The starting design was a 70-residue minibinder, an acidic N-terminal loop followed by two helices, set against the PH domain of the uncharacterized Drosophila melanogaster protein CG43867.

Target sequence: KPTVQGWVTKVKNGHPKKCWCVLLGKMFLYFKAPAETNPLGQINMRDARVEEVEHVSDSDSEEREDAAQDQARLTVAIYPAHQGPTYLILSGKPERDNWLYHLTVVSG

Starting binder sequence: EEDDYEEDDSLEGLLYRLESLRENLAWARGKLAKYERDGSASPFMERLVKNLIKIFKRKIARVERKIAAQ

In silico complex, binder last:
């Protein structure tokens, strides 16, 4: 029934939290755990923009630069209307691309 | 909760949220009505949608109070 679901590191106001995230139709929901029916919060994706994250270099270490760019490639940015951004960090590129695609399809 | 701290409480922001919440509530009510009509959802999904309806109603009431306080 959900279009996509899984564990995601959600970052808001610089505070990361690992959440069980579910996309149900246009509604992005996040929970403390998979068996929960009371979400921690929700975003109506019709009222939001979804973007890839661009990494801007500020390091003189090639290894740190590669790691930061790799993390950016695992990240999806959500910009809800009249709210600050929410970032989703996925565990791998296939999961990130799948979330990015489906969130983009339903976003406004 | 952290989502509440980031809400835009200008009149324009409140009116936008109110309309969005009303649409969310209508969507959730439609889902529940379908599930009750045809039994197409698990008890878990029905409970989730019922919880969403409660949440959207509560948020609408809060936004309406903020608009009235303008």
């Amino acid at each position: 029934k959900p279009t996509v679901q899984g564990w995601v590191t959600k970052v808001k106001n610089g505070h990361p939290k690992k959440c069980w995230c579910v996309l149900l139709g246009k509604m992005f929901l996040y929970f403390k755990a998979p068996a929960e029916t009371n979400p921690l919060g929700q975003i109506n994706m019709r009222d939001a923009r979804v973007e890839e994250v661009e990494h801007v270099s500020d390091s003189d270490s090639e290894e740190r630069e590669d790691a930061a760019q790799d993390q950016a490639r695992l990240t999806v940015a959500i910009y809800p209307a009249h709210q600050g951004p929410t970032y989703l960090i996925l565990s791998g590129k296939p999961e990130r691309d799948n979330w990015l695609y489906h969130l983009t399809v339903v976003s406004g | 909760e952290e989502d509440d701290y980031e809400e835009d409480d200008s009149l324009e922001g409140l009116l936008y949220r109110l309309e969005s919440l009303r649409e969310n509530l209508a969507w959730a009510r439609g889902k529940l009505a379908k599930y009750e009509r045809d039994g197409s959802a698990s008890p878990f999904m029905e409970r989730l949608v019922k919880n969403l309806i409660k949440i959207f109603k509560r948020k609408i009431a809060r936004v309406e109070r903020k608009i009235a306080a303008q």

Every structure and binding effect described here was predicted by computation, and none was measured.

On binder helix 1, Tyr16 lay against target Asp47, Ala81 and His82, Glu23 formed a salt bridge with target Arg46, Asn24 hydrogen-bonded to target Asn44, and Trp27 covered target Leu24 and Met27. On helix 2, Met45, Leu48, Leu52 and Phe56 met the target's hydrophobic strand residues Leu24, Phe31, Leu29 and Met27, respectively, while Phe44, Arg47, Asn51 and Ile55 followed the target loop from Ala35 to Pro39. The binder's acidic loop reached target Asn13, Tyr30 and His82.

With Glu6Asn+Glu23Lys+Phe56Val, the binder's predicted affinity for the target fell sharply. The variant had no reliable pose, leaving only the old contacts to reason from. Lys23 put a positive charge where glutamate had paired with target Arg46, Val56 removed a ring from target Met27 and Gln42, and Asn6 altered a contact with target Asn13. Any of these could have contributed.

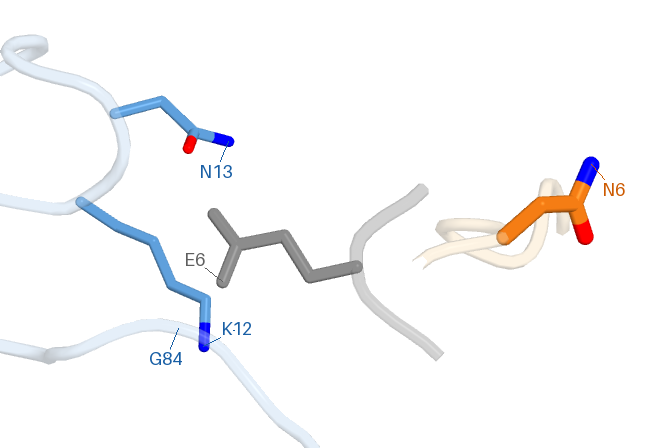
Glu6Asn overlaid on the earlier design's pose, with the old side chain in gray, the new one in orange, and target Lys12, Asn13 and Gly84 in blue. Here and below, any dashes link polar atoms that lie close in one sampled model; a bond that most other predictions lack is treated as absent in the text.

Glu1Lys+Glu7Asn+Phe56Tyr versus the best design so far, still the starting one: much weaker predicted binding. Binder Glu1 had only grazed target Lys17 and Leu40, as Glu7 had target His82. The variant could not be placed with confidence. An added hydroxyl may have fitted poorly beside target Met27 and Gln42, or the loop may have needed its negative charge.

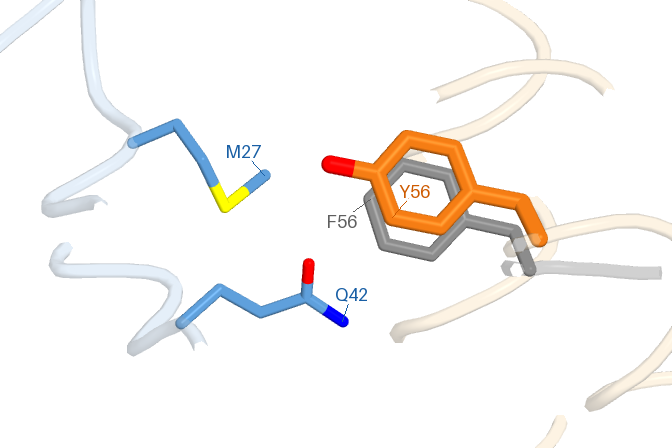
Phe56Tyr with target Met27 and Gln42.

One change was made to the binder, Asp3Asn, and the computed outcome for binding was essentially no change. Asp3 had hydrogen-bonded to target Tyr30, whereas Asn3 found no lasting partner. That bond seemed to be worth little, as is common in a flexible, exposed segment. The starting design stayed in place.

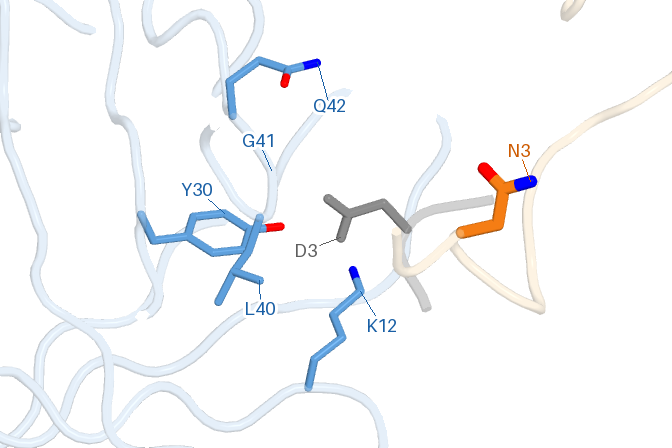
Asp3Asn with target Lys12, Tyr30, Leu40, Gly41 and Gln42.

With Arg47Val, the modelled association with the target seemed to hold. Valine rested on target Thr37 as arginine had, suggesting that this contact needed neither length nor charge. The replacement was not kept.

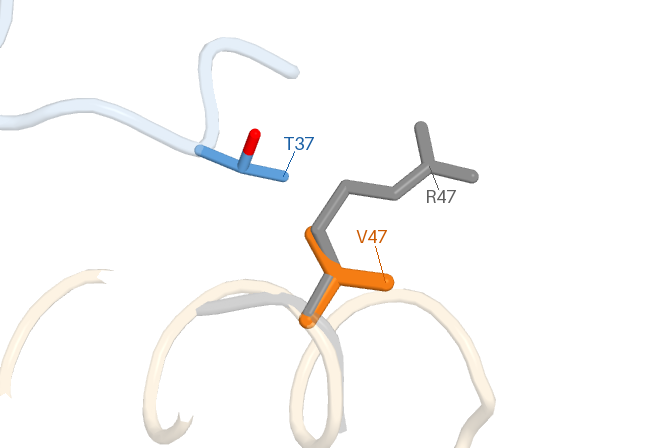
Arg47Val beside target Thr37.

With Lys31Val installed, the design was predicted to be a superior binder. Neither residue at this helix 1 position made a persistent target contact, so the effect was presumably indirect. Elsewhere, binder Met45 gained packing against target Pro2 and binder Asn51 against target Asn38, while binder Tyr16 lost its hold on target Asp47. The helices may have settled a little differently. This variant became the best design so far.

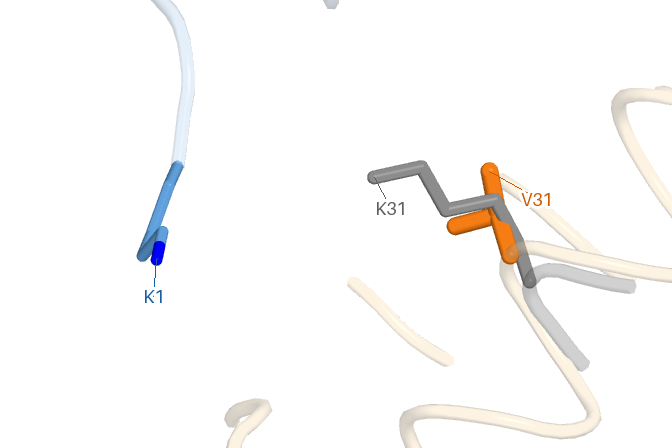
Lys31Val with target Lys1.

Following Phe44His, the target was predicted to be bound far better than by the best design so far. Phe44, on helix 2, had lain against target Ala35, Glu36 and Thr37, and histidine kept only Ala35 and Thr37. A close approach of like charges, binder Glu23 and target Asp47, also disappeared. A smaller, polar ring may have suited this partly polar loop better, though the contacts did not fully explain so large a gain. His44 was carried forward with Val31.

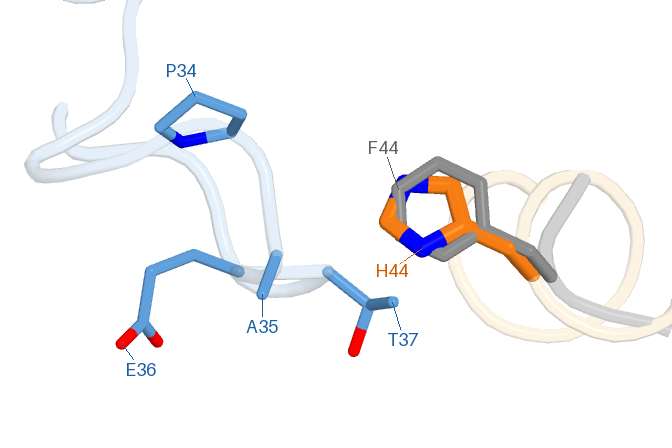
Phe44His with target Pro34, Ala35, Glu36 and Thr37.

With Glu2Trp, the computed affinity fell. Binder Glu2 had only skimmed target Lys17, Tyr30 and Gly41. Tryptophan settled against target Leu40, Gly41 and Gln42, and binder Tyr16 regained its hydrogen bond to target Asp47. The extra contact did not pay, perhaps because a negative charge near target Lys17 was worth more. Glu2 was retained.

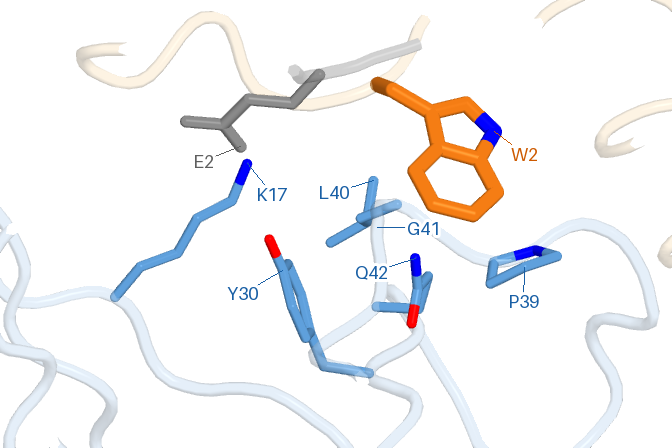
Glu2Trp with target Lys17, Tyr30, Leu40, Gly41 and Gln42.

Tyr16Leu+Tyr35Asp+Leu52Gly versus the best design so far: far weaker in the prediction. Binder Tyr16 had leaned on target Ala81 and His82, Tyr35 had brushed target Lys1 and Leu24, and Leu52 had covered target Leu29 and Pro39. No dependable pose emerged. Glycine would both strip that hydrophobic cover and loosen helix 2, making it a plausible culprit, but it was not tested alone.

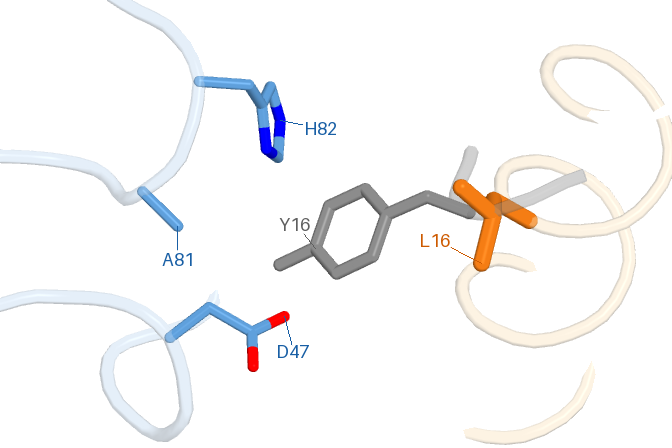
Tyr16Leu with target Asp47, Ala81 and His82.

The binder was changed by Asp3Asn+Glu23Asp+Leu48Ile, and the predicted outcome for binding was an improvement. Position 3 had no stable target contact before or after. Asp23 kept the salt bridge to target Arg46 with a shorter side chain. Leu48 had by then been resting on target Phe31 alone, and the beta-branched Ile48 reached target Thr37 as well. Binder His44 also gained a hydrogen bond to the backbone of target Pro34. A closer fit along that loop was a reasonable inference, although no single replacement could be credited. All three entered the best design so far.

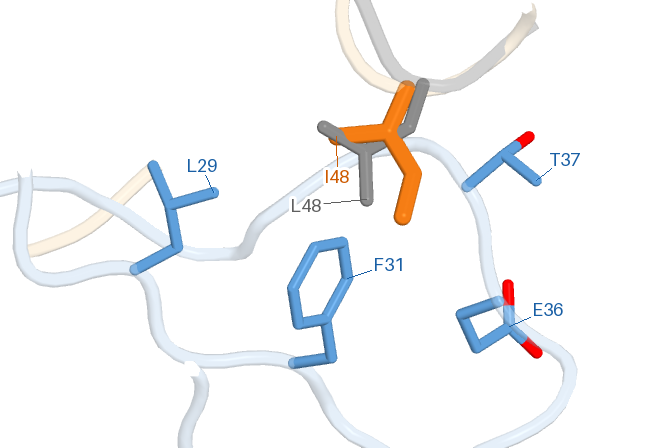
Leu48Ile with target Leu29, Phe31, Glu36 and Thr37.

With Ser20Glu, the computed association appeared to hold steady. This helix 1 position exchanged a glancing contact with target Asp47 for one with target Asn44, and binder Asn51 lost its packing against target Thr37. Neither side chain seemed to contribute much, and Ser20 stayed.

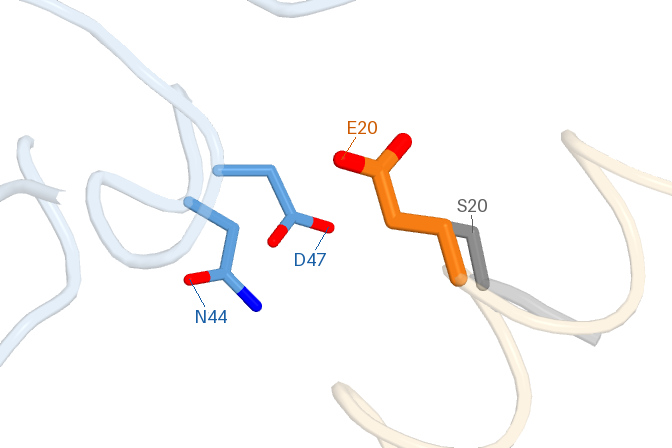
Ser20Glu with target Asn44 and Asp47.

With Tyr16Ile installed, the variant was expected to be a roughly equivalent binder. Tyrosine had lain against target His82, which isoleucine hardly reached. Binder Phe56 picked up target Met27, while binder Asn51 ceased to pack against target Thr37. The aromatic ring at position 16 looked dispensable, but the replacement was not adopted.

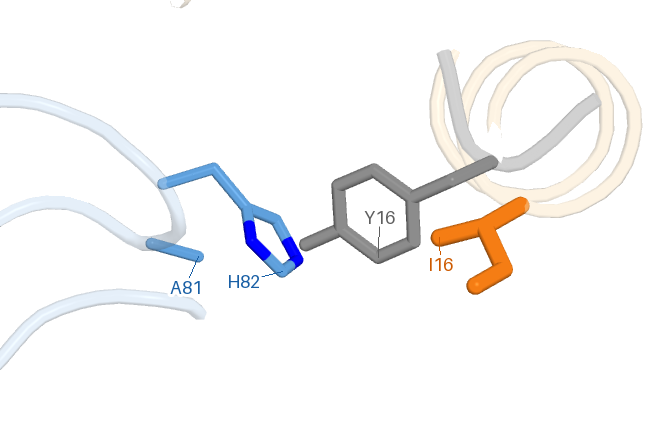
Tyr16Ile with target Ala81 and His82.

Following Asn24Ile+Tyr35Phe+Ile48Leu, the target was predicted to be bound far worse than by the best design so far. There was no trustworthy pose to inspect. Binder Ile48 had met target Phe31 and Thr37, but leucine had served there in earlier designs, and Tyr35 had only marginal contact with target Lys1 and Leu24. Suspicion therefore fell, without proof, on position 24, where asparagine had lain against target Met27 and made a hydrogen bond to target Asn44 that an isoleucine side chain could not supply.

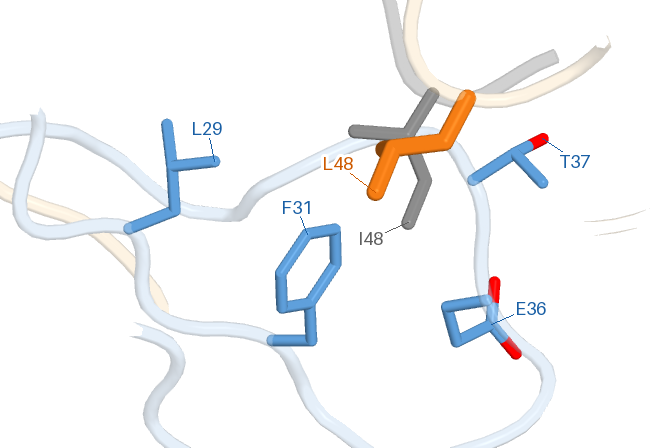
Ile48Leu with target Leu29, Phe31, Glu36 and Thr37.

With Arg47Gln, the predicted affinity stayed about where it was. Glutamine touched target Thr37 as arginine and valine had, again suggesting a contact that depended little on the tip of the side chain. Arg47 remained.

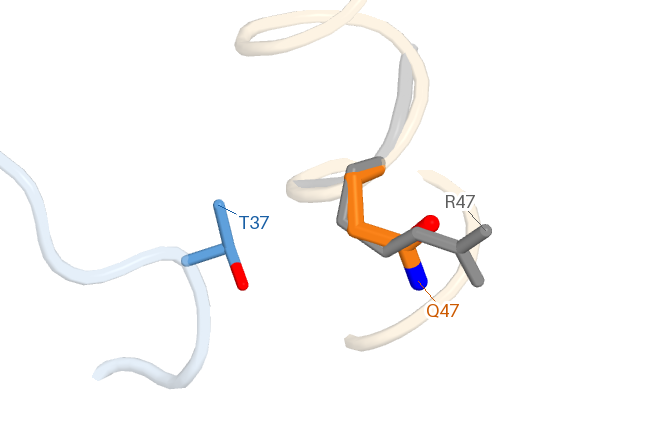
Arg47Gln beside target Thr37.

Glu6Asp versus the best design so far: about equivalent in computed binding. In the binder's loop, Glu6 had rested against target Gln83 and hydrogen-bonded to the backbone of target Gly84. The shorter aspartate kept the bond and gave up the packing, at no evident cost. It was not carried forward.

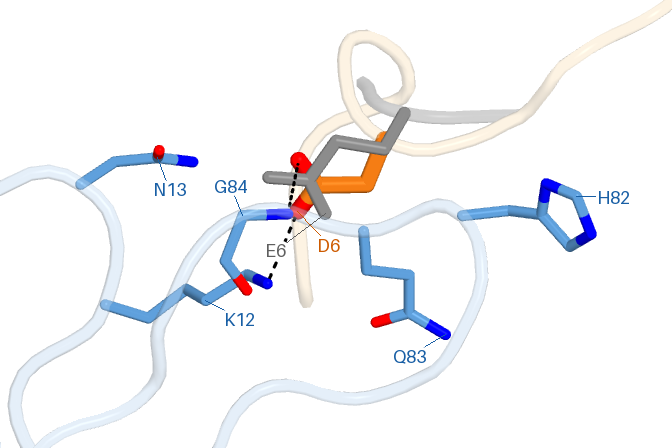
Glu6Asp with target His82, Gln83 and Gly84.

A combined change was made, Glu6Asp+Gly13Ala+Arg47Gln, and modelled binding showed no real change. This time Asp6 held on to neither target Gln83 nor Gly84. Ala13, like the glycine before it in helix 1, had no regular target partner, and Gln47 kept target Thr37. Binder Ser20 gained a hydrogen bond to target Asp47, and binder Phe56 gained contact with target Met27. These shifts either cancelled or mattered little, and the variant was set aside.

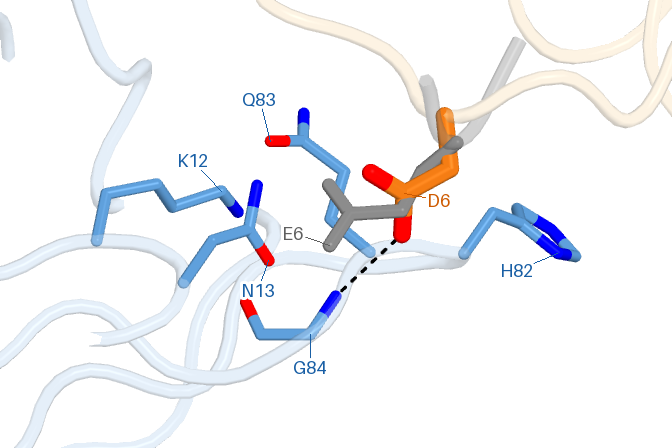
Glu6Asp with target Lys12, Asn13, His82, Gln83 and Gly84.

With Glu1Lys, the predicted association seemed to hold. Both side chains merely brushed target Leu40, and Glu1 was kept. Tolerance of this charge reversal hinted that the earlier loss with Glu1Lys+Glu7Asn+Phe56Tyr involved the other replacements, although the surrounding design had since changed.

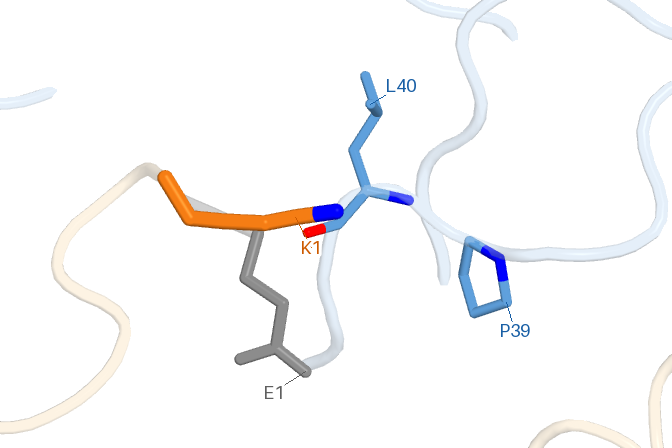
Glu1Lys with target Pro39 and Leu40.

With Asp4Glu installed, the design was computed to be a comparable binder. Asp4 had made no sustained target contact, and the longer glutamate just reached target Gln83. Keeping the charge at a peripheral loop position apparently changed little, and Asp4 stayed.

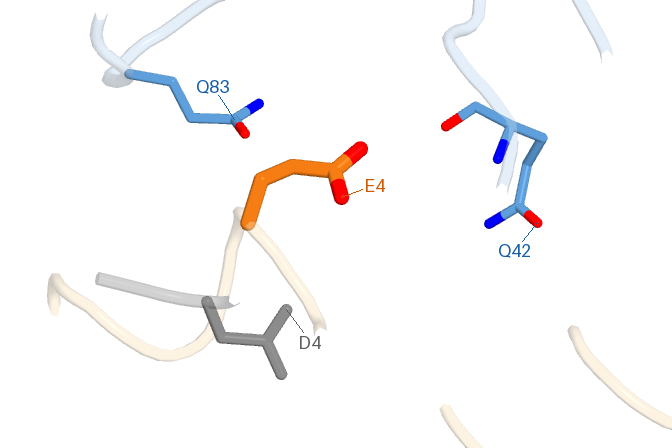
Asp4Glu with target Gln42 and Gln83, the old binder overlaid on the new pose.

Following Glu2Thr+Ile48Asn+Leu52Phe, the target was expected to be bound much worse than by the best design so far. No credible pose was found, and each replacement had a possible cost. Thr2 removed the charge with which Glu2 had come to bridge target Lys10 and Lys17. Asn48 put a polar amide where isoleucine had met target Phe31 and Thr37, and Phe52 added bulk where leucine had met target Leu29.

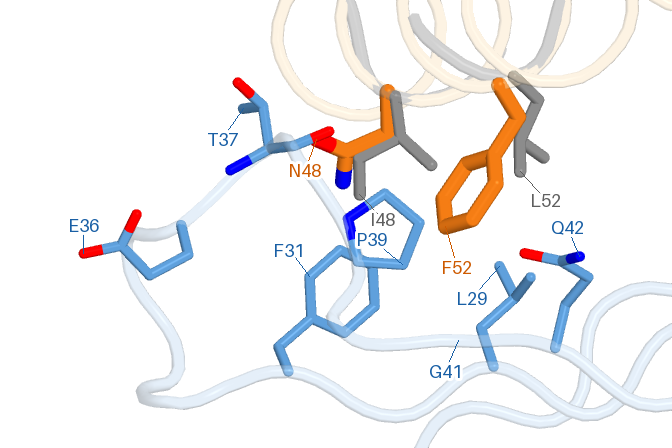
Leu52Phe and Ile48Asn overlaid on the earlier design's pose, with target Leu29, Phe31, Thr37 and Pro39.

With Leu52Trp, the predicted affinity fell steeply. Leucine had sat against target Leu29, and this replacement alone left the binder without a well-defined pose. The indole was probably too large for the space under helix 2. The glycine and phenylalanine variants were also consistent with a tight size requirement here, though both carried other replacements.

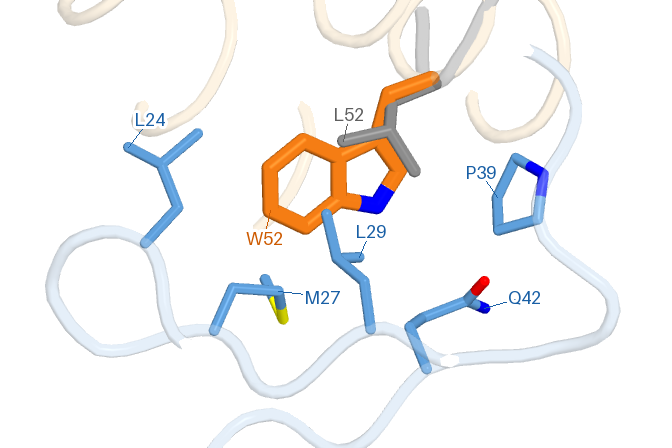
Leu52Trp with target Leu24, Met27, Leu29, Pro39 and Gln42.

The best design overall carried Asp3Asn+Glu23Asp+Lys31Val+Phe44His+Leu48Ile. It was predicted to bind far better than the starting design, with a confidently modelled interface.

Final binder sequence: EENDYEEDDSLEGLLYRLESLRDNLAWARGVLAKYERDGSASPHMERIVKNLIKIFKRKIARVERKIAAQ

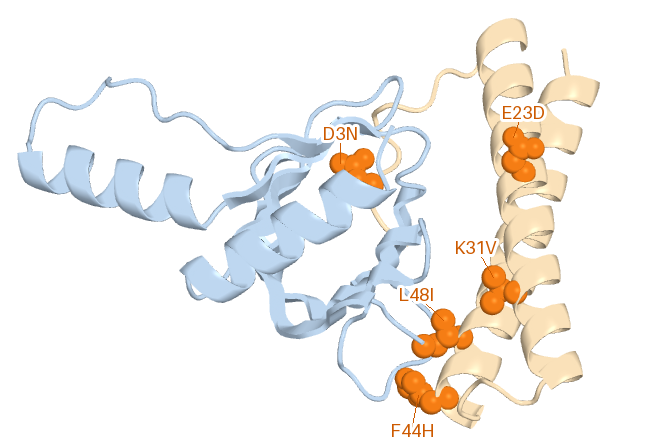
The whole final complex, with the target in pale blue, the binder in pale orange, and the side chains that differ from the start as orange spheres.

The predictions favored a binder that covered the target's hydrophobic strands with well-sized nonpolar side chains: Trp27 on target Leu24 and Met27, Met45 on target Pro2 and Leu24, Ile48 on target Phe31, and Leu52 on target Leu29, flanked by Ile55 and Phe56 on target Pro39 and Gln42. Along the target loop from Pro34 to Asn38, the favored design offered hydrogen-bonding groups, His44 and Asn51, with histidine clearly preferred to phenylalanine. It also placed an acid at binder position 23 for target Arg46, Asn24 for target Asn44, and Glu2 for target Lys10 and Lys17. Several of these roles rested on modelled contacts rather than isolated replacements. Valine was preferred to lysine at binder position 31 despite having no lasting target contact, while positions 1, 3, 4, 6, 16, 20 and 47 tolerated the single replacements tried.

The predictions argued most directly against tryptophan at binder position 52, and also against trading Glu2 for tryptophan. Less certainly, since these came only in combinations, they advised against glycine or phenylalanine at 52, a polar residue at 48, a positive charge at 23, a nonpolar residue at 24, and valine or tyrosine in place of Phe56.